# Case study: an antibody Fv against a Mor transcription activator domain

The target is a Mor transcription activator domain-containing protein from Bacillota, possibly one domain of a longer chain.

Target sequence: MPKSVSFAEIKPIIGEEAALRLIDKYADSQVYIPNKMPEFPNPETRNEYIRNLSYSGKSIQELAEQFDLSKGYIYKILAGKN

The binder is an antibody Fv. Prefixes H: and L: mark its heavy and light chains, residues without a prefix belong to the target, and numbering runs sequentially along each chain.

Starting design, the first template: VH: QVQLQQWGAGLLKPSETLSLTCAVYGGSDDAIFRSWIRQPPGKGLEWIGEIEESGGANYNPSLKSRVTISVDTSKNQFSLKLSSVTAADTAVYYCARAVPLDDTLAIVNWGQGTLVTVSS VL: DVVMTQSPLSLPVTPGEPASISCRSSQSLLNSQGNNLLDWYLQKPGQSPQLLIYLASNRFSGVPDRFSGSGSGTDFTLKISRVEAEDVGVYYCMQNKRAPYTFGQGTKVEIK

Predicted starting complex, target first:
């Protein structure tokens, strides 16, 4: 179920200078555009941060709201399943 | 088959403390959250609060100053106390358990309900 | 608080006909995983609520396949493809994305 956009649609959003830098650095590449700016380089790093916050006293509900994840998924992270 | 049985006094006077207990039967308790929900007669459902297995509690802000949920793991029981009751606290009170289903914690098991009436 | 609004509040149905219940939330229930944190419950007369649908569209174990949930974000629908006599009761949607968790007002389904 891939979504794709043309580079012509991206260029006016980021401007000419940034568009040229993307081409210069990443020509012929694919990129996933997330629904918000990532805070973490990968899920494993985020999950370790979540575990540390839990050790320091954050509840499952607080973590779910802070990271925009379901409580069930937070529970799995804390149990070591994700 | 997990079953919840609840009990407590059903008739209170204003200013008294509501106290209900819920016992879990029929296997090991795998609940991640233990919850209380209430339903005024003829009306909808209101979430009161929950307590997670680590002891962290989360309460509806509308009741937070008056509510305490406690767990007694040795008896496989949990309880609700609601202080300073008024007629507005008249409702059927349910205990419930939330368990993992896929990526959510869903409320699956409900107690039979206890009608608590606060006299005027 | 997230406000959950159901419609209709009363739904008389003829057995064998479809029923459709709408639930709208004041905030999006869609999270970063693509999950809609919305559950459906049925409270049959004289009984405690029972789970029907979780994560907006997943049927709980033992729930007949005539029940289906759909929707995303702020608009959700529960459908019963062919209402049976045992389906009478009050249906509630509930959001579990943000505490305090909140229920819709309920939709009373009854045989006419």
């Amino acid at each position: 179920m891939p979504k794709s956009v043309s580079f012509a649609e991206i260029k006016p959003i980021i401007g000419e200078e940034a568009a040229l830098r993307l081409i210069d650095k990443y020509a012929d590449s694919q990129v996933y555009i997330p629904n918000k700016m990532p805070e973490f380089p990968n899920p494993e790093t985020r999950n370790e941060y979540i575990r540390n916050l839990s050790y320091s006293g954050k509840s499952i509900q607080e973590l779910a709201e802070q990271f925009d994840l379901s409580k069930g998924y937070i529970y799995k992270i804390l149990a070591g399943k994700n | 088959q997990v079953q919840l049985q609840q009990w407590g006094a059903g008739l209170l006077k204003p200013s008294e403390t509501l106290s209900l207990t819920c016992a879990v039967y029929g296997g090991s308790d795998d609940a991640i959250f233990r919850s209380w929900i209430r339903q005024p007669p003829g009306k909808g459902l209101e979430w009161i609060g929950e307590i997670e297995e680590s002891g962290g509690a989360n309460y509806n802000p509308s009741l937070k100053s008056r509510v305490t949920i406690s767990v007694d793991t040795s008896k496989n029981q949990f309880s609700l106390k609601l202080s300073s009751v008024t007629a507005a606290d008249t409702a059927v009170y349910y205990c419930a358990r939330a368990v993992p289903l896929d990526d959510t914690l869903a409320i699956v098991n409900w107690g039979q309900g206890t009608l608590v009436t606060v006299s005027s | 608080d997230v406000v959950m609004t159901q419609s209709p509040l009363s739904l008389p149905v003829t057995p064998g006909e479809p029923a459709s219940i709408s639930c709208r939330s004041s905030q999006s229930l869609l999270n970063s995983q693509g999950n809609n944190l919305l559950d459906w419950y049925l409270q049959k007369p004289g009984q405690s609520p029972q789970l029907l649908i979780y994560l907006a569209s997943n049927r709980f174990s033992g729930v007949p396949d005539r029940f289906s949930g759909s929707g995303s974000g702020t608009d959700f629908t529960l459908k019963i493809s062919r209402v049976e006599a045992e389906d009478v009761g009050v249906y509630y949607c509930m959001q579990n994305k943000r505490a305090p968790y909140t229920f819709g007002q309920g939709t009373k389904v009854e045989i006419k």

Nothing here is measured at the bench: the structures are computed, and each effect is called from a structure prediction model's own confidence in the interface.

## H:Ala98Ser

Predicted binding to the target is what is examined for the H:Ala98Ser variant, and the result is parity with the template. H:Ala98 lies in CDR-H3 but has no lasting contact with the target, and the serine that replaces it has none either. The mutation adds a small polar hydroxyl where there is no partner to use it, which probably explains the unchanged prediction. The template keeps H:Ala98.

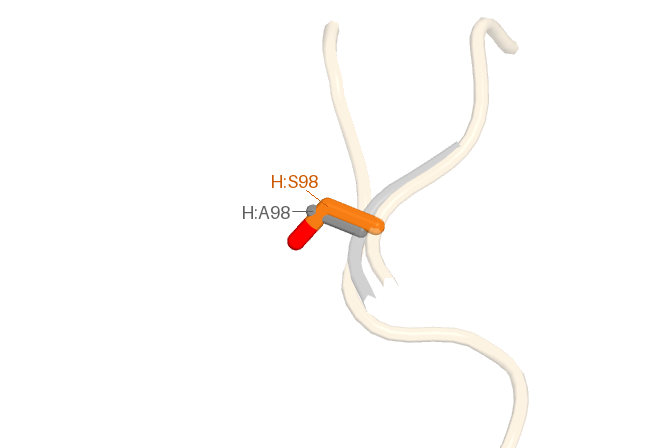
H:Ala98Ser, with the old side chain in gray and the new one in orange; target residues would be blue, but none is close enough to be drawn. In every panel, a dashed line is a polar contact in that particular model; the text follows the consensus of the predictions, so the two can differ.

## H:Phe33His

Predicted binding after H:Phe33His is the same. In the template, H:Phe33 of CDR-H1 rests its aromatic ring against Ile60 and the carbon chain of Lys71. Histidine is smaller and more polar, and it keeps only marginal contact with both. Other contacts appear in the model: H:Glu52 touches Ser59 and hydrogen-bonds to the backbone of Gln61, and H:Asp103 pairs backbone to backbone with Gly72. These gains may offset the weaker packing, though the contacts alone cannot prove it. H:Phe33 stays in the template.

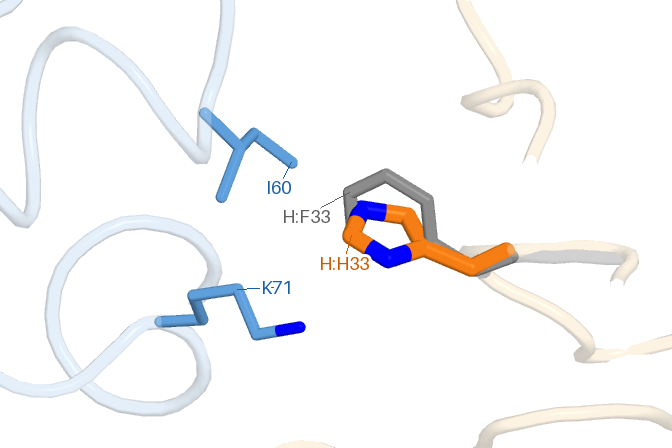
H:Phe33His beside target residues Ile60 and Lys71.

## H:Pro100Leu

With H:Pro100Leu, the binder is predicted to bind the target more tightly than the template. H:Pro100, in CDR-H3, sits against Tyr75. Leucine leaves that ring and settles instead against Gly72 and the aliphatic part of Lys76, while nearby H:Asp103 gains a backbone-to-backbone hydrogen bond with Tyr73. A plausible reason is that leucine's longer, flexible hydrophobic chain reaches a surface that the compact proline ring does not. H:Pro100Leu is carried forward, and the design bearing it becomes the template.

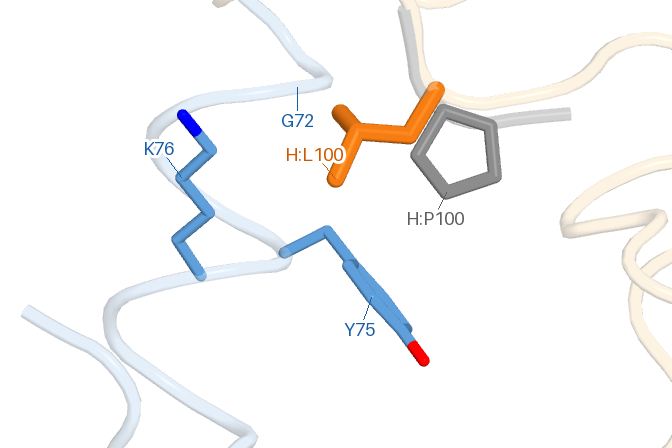
H:Pro100Leu beside target residues Gly72, Tyr75 and Lys76.

## L:Ala99Ser

Modelling suggests that, upon L:Ala99Ser, the binder retains its affinity for the target. L:Ala99 belongs to CDR-L3, where it lies against Gln61 and its backbone hydrogen-bonds to Glu65. Serine preserves both contacts, as might be expected when a side chain changes so little in size and the hydrogen bond comes from the backbone. The neighboring L:Arg98 loses its packing against Glu65, with no visible effect on the prediction. The template keeps L:Ala99.

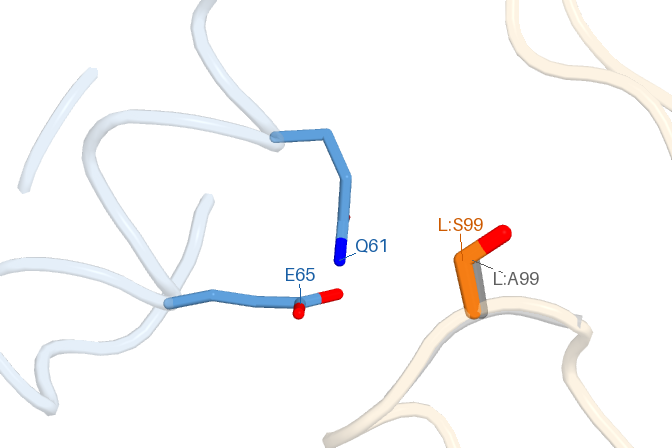
L:Ala99Ser beside target residues Gln61 and Glu65, with the old binder laid onto the new pose.

## H:Ile32Phe

Curator note: with H:Ile32Phe in place, the binder plausibly binds the target the same, as far as the prediction can tell. H:Ile32, in CDR-H1, makes a hydrophobic contact with Tyr75. One might expect phenylalanine to stack on that tyrosine, but in the model the larger ring has no lasting contact with the target at all. H:Asp103 meanwhile comes to lie against Tyr73, which may make up for the loss. H:Ile32 remains in the template.

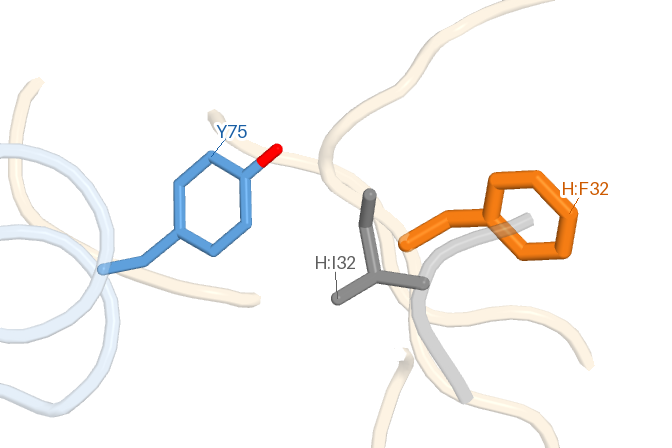
H:Ile32Phe beside target residue Tyr75.

## H:Gly56Lys

The H:Gly56Lys variant's engagement with the target likely intensifies, according to the prediction. H:Gly56 is in CDR-H2 and, having no side chain, makes no lasting contact with the target. Lysine fills the space: it lies along Gly57, Lys58 and Ser59, and its side chain hydrogen-bonds to the backbone of Ser54 and Lys58. Nearby, H:Asn58 exchanges its packing on Gln61 for a hydrogen bond to Ser59. The likely benefit is reach, since a long chain with a polar tip can use backbone groups that glycine leaves unmet. The positive charge does come close to Lys58, but any repulsion does not prevent the predicted gain. H:Gly56Lys joins H:Pro100Leu in the template.

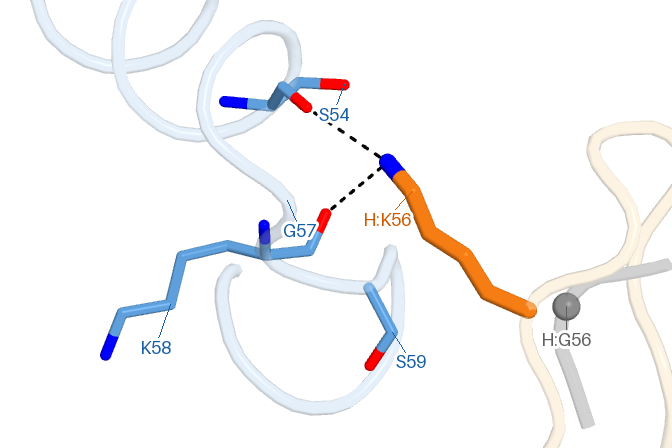
H:Gly56Lys beside target residues Ser54, Gly57, Lys58 and Ser59.

## H:Ile32Leu

Predicted binding is examined again at CDR-H1 for the H:Ile32Leu variant, and the result is parity with the template. Leucine takes over the contact that H:Ile32 makes with Tyr75, and no other contact changes. The two side chains are hydrophobic and alike in size, so this is a conservative exchange, and the unchanged prediction fits that reading. H:Ile32 stays.

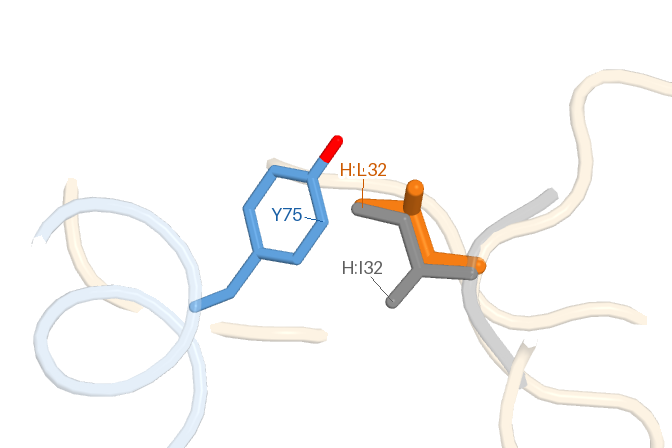
H:Ile32Leu beside target residue Tyr75.

## H:Asp103Leu

Predicted binding after H:Asp103Leu is weaker. In the template, H:Asp103 of CDR-H3 is heavily engaged: its side chain forms a salt bridge with Lys76, and its backbone hydrogen-bonds to Ser70, Gly72 and Tyr73. Leucine cannot carry the negative charge that Lys76 pairs with. The model also places the binder differently on the target, leaving H:Leu103 with only fleeting contact near Leu78 and Ala79. Loss of the charge pair probably contributes, but because the whole pose shifts, its share cannot be separated from the rest. The template keeps H:Asp103.

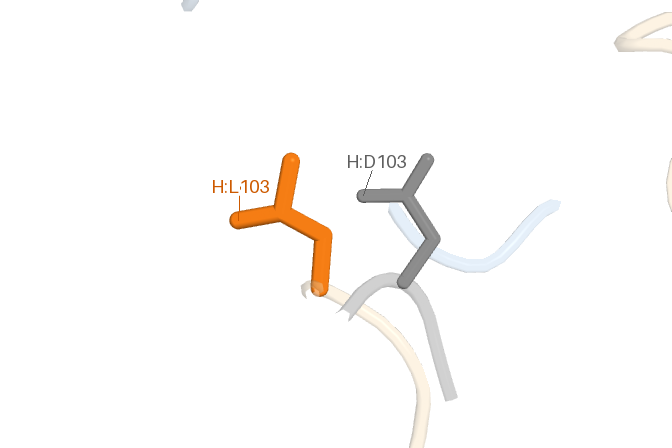
H:Asp103Leu, with the old binder laid onto the new pose; no target residue is close enough to be drawn.

## H:Glu53Ile

With H:Glu53Ile, the binder is predicted to bind the target just as tightly as the template. H:Glu53, in CDR-H2, grazes Tyr75 without forming a salt bridge or hydrogen bond. Isoleucine, uncharged and hydrophobic, has no lasting contact with the target. Little is at stake at this position in the model, which probably accounts for the result. H:Glu53 is retained.

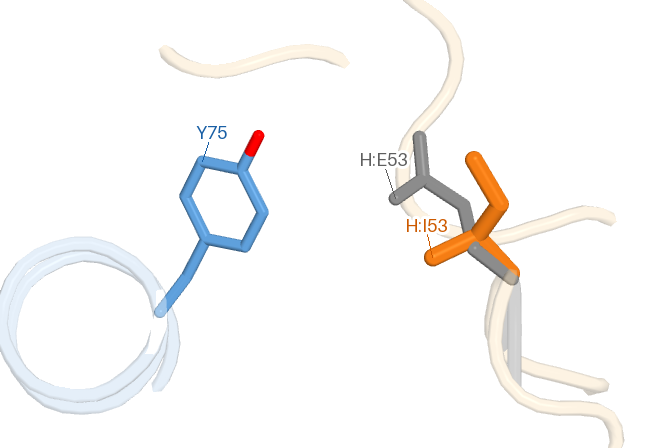
H:Glu53Ile beside target residue Tyr75.

## H:Ile32Gly

Modelling suggests that, upon H:Ile32Gly, the binder retains its affinity for the target. Glycine removes the side chain altogether, and with it the contact between H:Ile32 and Tyr75. The neighboring H:Ala31 moves into contact with Tyr75, H:Glu52 hydrogen-bonds to the backbone of Gln61, and H:Asp103 touches Tyr73. Such substitutions may cover the loss. Together with the phenylalanine and leucine variants, this one suggests that the prediction depends little on the side chain at position 32. H:Ile32 stays in the template.

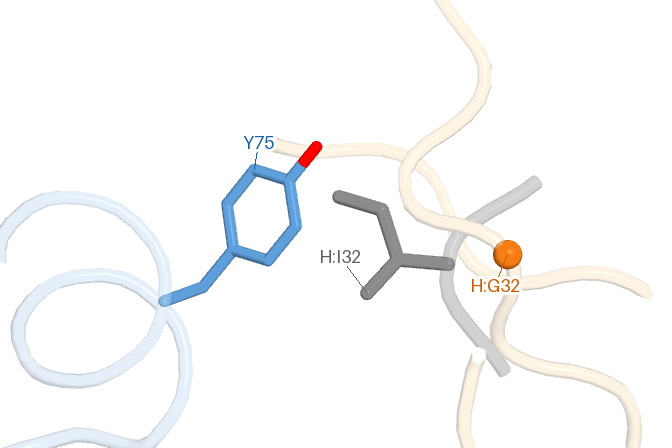
H:Ile32Gly beside target residue Tyr75.

## H:Leu105Glu

Curator note: with H:Leu105Glu in place, the binder plausibly binds the target better, again as a prediction. H:Leu105, in CDR-H3, lies against Lys71 and Gly72. Glutamate keeps both contacts and adds a salt bridge with Lys71 and a side-chain hydrogen bond to the backbone of Gly72. There is a price: H:Asp102 loses its backbone hydrogen bond to Lys76, and H:Asp103 loses its backbone pairings with Gly72 and Tyr73. H:Asn58 regains its packing on Gln61. The natural inference is that a negative charge suits the positively charged Lys71 better than a purely hydrophobic side chain does. H:Leu105Glu is carried forward with H:Pro100Leu and H:Gly56Lys.

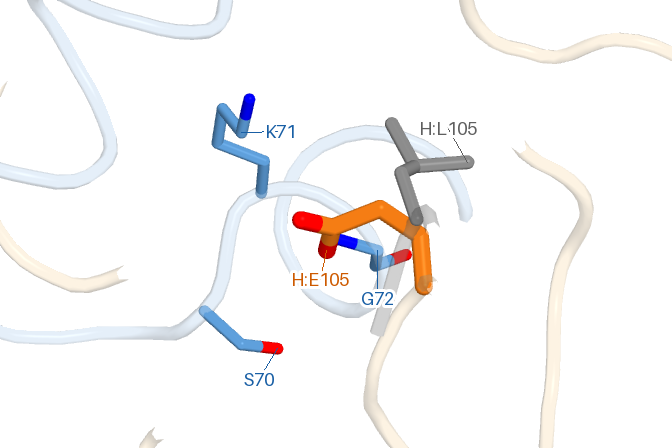
H:Leu105Glu beside target residues Ser70, Lys71 and Gly72.

## L:Gln33Asn

The L:Gln33Asn variant's engagement with the target likely remains steady, by the same prediction. L:Gln33, in CDR-L1, lies against Leu69 and Tyr73, and its side chain hydrogen-bonds to the backbone of Ser70. Asparagine has the same amide on a shorter chain. It loses the hydrogen bond and only skims Asp68, Leu69 and Tyr73. H:Lys56 also gives up its hydrogen bond to Ser54, while H:Glu52 gains contact with Ser59. The contacts lost outnumber those gained, so they do not explain why the prediction holds level. L:Gln33 stays.

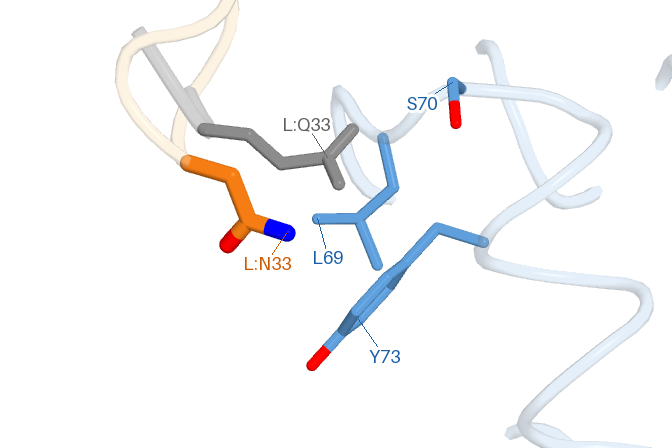
L:Gln33Asn beside target residues Leu69, Ser70 and Tyr73.

## L:Ala99Ser on the current template

Predicted binding is what is examined once more for the L:Ala99Ser variant, now alongside the three carried mutations, and the result is parity with the template. Serine again keeps the contact with Gln61 and the backbone hydrogen bond to Glu65. This time the change elsewhere is the loss of the hydrogen bond from H:Lys56 to the backbone of Ser54. The small added hydroxyl finds no new partner on the target in either setting, consistent with an unchanged prediction. L:Ala99 is kept.

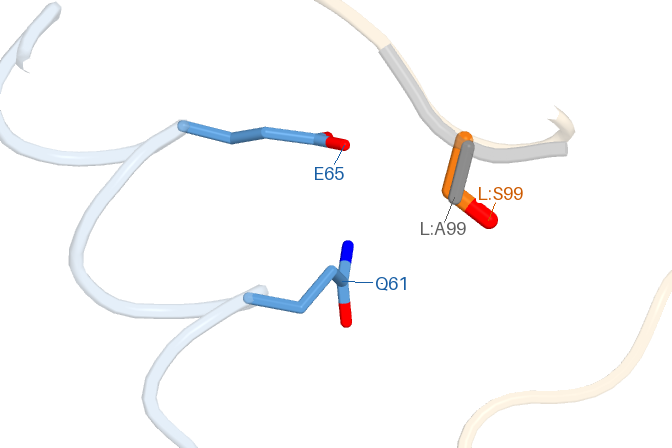
L:Ala99Ser on the current template, beside target residues Gln61 and Glu65.

## L:Asn96Asp

Predicted binding after L:Asn96Asp is the same. L:Asn96, in CDR-L3, comes only marginally close to Lys71. Aspartate brings a negative charge of the kind Lys71 could attract, yet the model shows no lasting contact between them, and H:Glu105 loses its packing on Gly72. Lys71 already has acidic partners in H:Glu50 and H:Glu105, which may leave little for another to add. L:Asn96 remains.

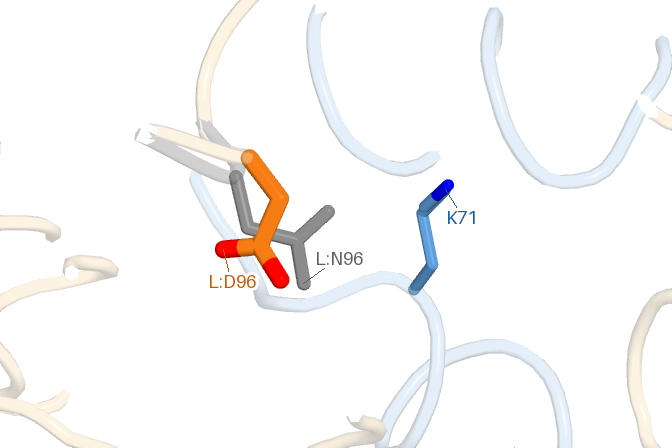
L:Asn96Asp beside target residue Lys71.

## L:Arg98Gln

With L:Arg98Gln, the binder is predicted to bind the target just as tightly as the template. L:Arg98, in CDR-L3, lies against Glu65 and forms a salt bridge with it. Glutamine is polar but uncharged, so the salt bridge goes and only slight contact remains; H:Glu105 also loses its packing on Gly72. The contacts give no clear reason why the prediction does not fall. L:Arg98 stays in the template.

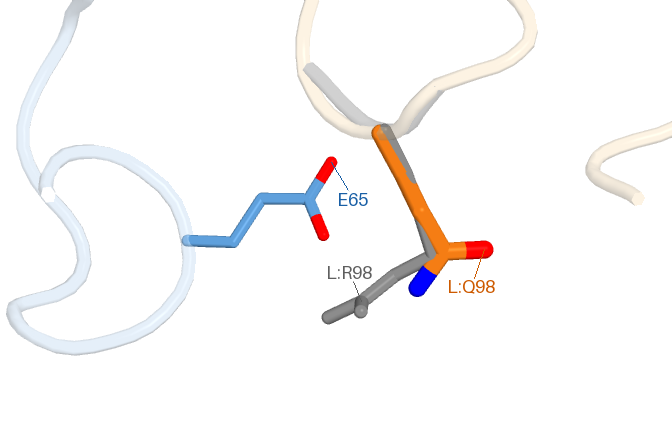
L:Arg98Gln beside target residue Glu65.

## The final design

The best design overall carries H:Gly56Lys, H:Pro100Leu and H:Leu105Glu, and is predicted to bind far better than the starting design. Confidence in its modelled interface is moderate, and whether it binds in reality is unknown.

Final design: VH: QVQLQQWGAGLLKPSETLSLTCAVYGGSDDAIFRSWIRQPPGKGLEWIGEIEESGKANYNPSLKSRVTISVDTSKNQFSLKLSSVTAADTAVYYCARAVLLDDTEAIVNWGQGTLVTVSS VL: DVVMTQSPLSLPVTPGEPASISCRSSQSLLNSQGNNLLDWYLQKPGQSPQLLIYLASNRFSGVPDRFSGSGSGTDFTLKISRVEAEDVGVYYCMQNKRAPYTFGQGTKVEIK

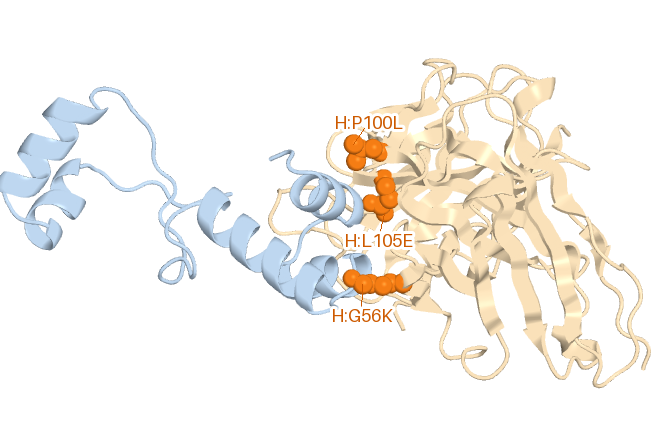
The whole final complex, with the target in pale blue, the binder in pale orange and the side chains that differ from the start shown as orange spheres.

## What this target wants from a binder

The predictions favor a heavy chain that answers the target's lysines with acids. H:Glu105 suits Lys71, where it outperforms leucine while keeping the same packing. H:Asp103 faces Lys76 and is best left acidic: leucine there is the one change predicted to weaken binding, although the shifted pose blurs the cause.

They also favor reach. At H:56, a long side chain with a polar tip suits the exposed backbone around Ser54 to Ser59 better than glycine. At H:100, flexible leucine suits the surface of Gly72 and Lys76 better than proline.

Other positions look forgiving. H:32 accepts isoleucine, leucine, phenylalanine or glycine, and H:33 accepts histidine for phenylalanine. In the light chain, single changes at L:33, L:96, L:98 and L:99 leave the prediction level, even where a hydrogen bond or salt bridge disappears. That tolerance is shown for one change at a time, not for several together. H:Glu50, L:Ser32, L:Lys97 and L:Tyr101 also make polar contacts in the model, but they are never varied, so their importance remains open.

What to avoid, on these predictions, is replacing a charged residue at the center of the contact network with a hydrophobic one, or expecting a new charge to help where it does not reach its partner.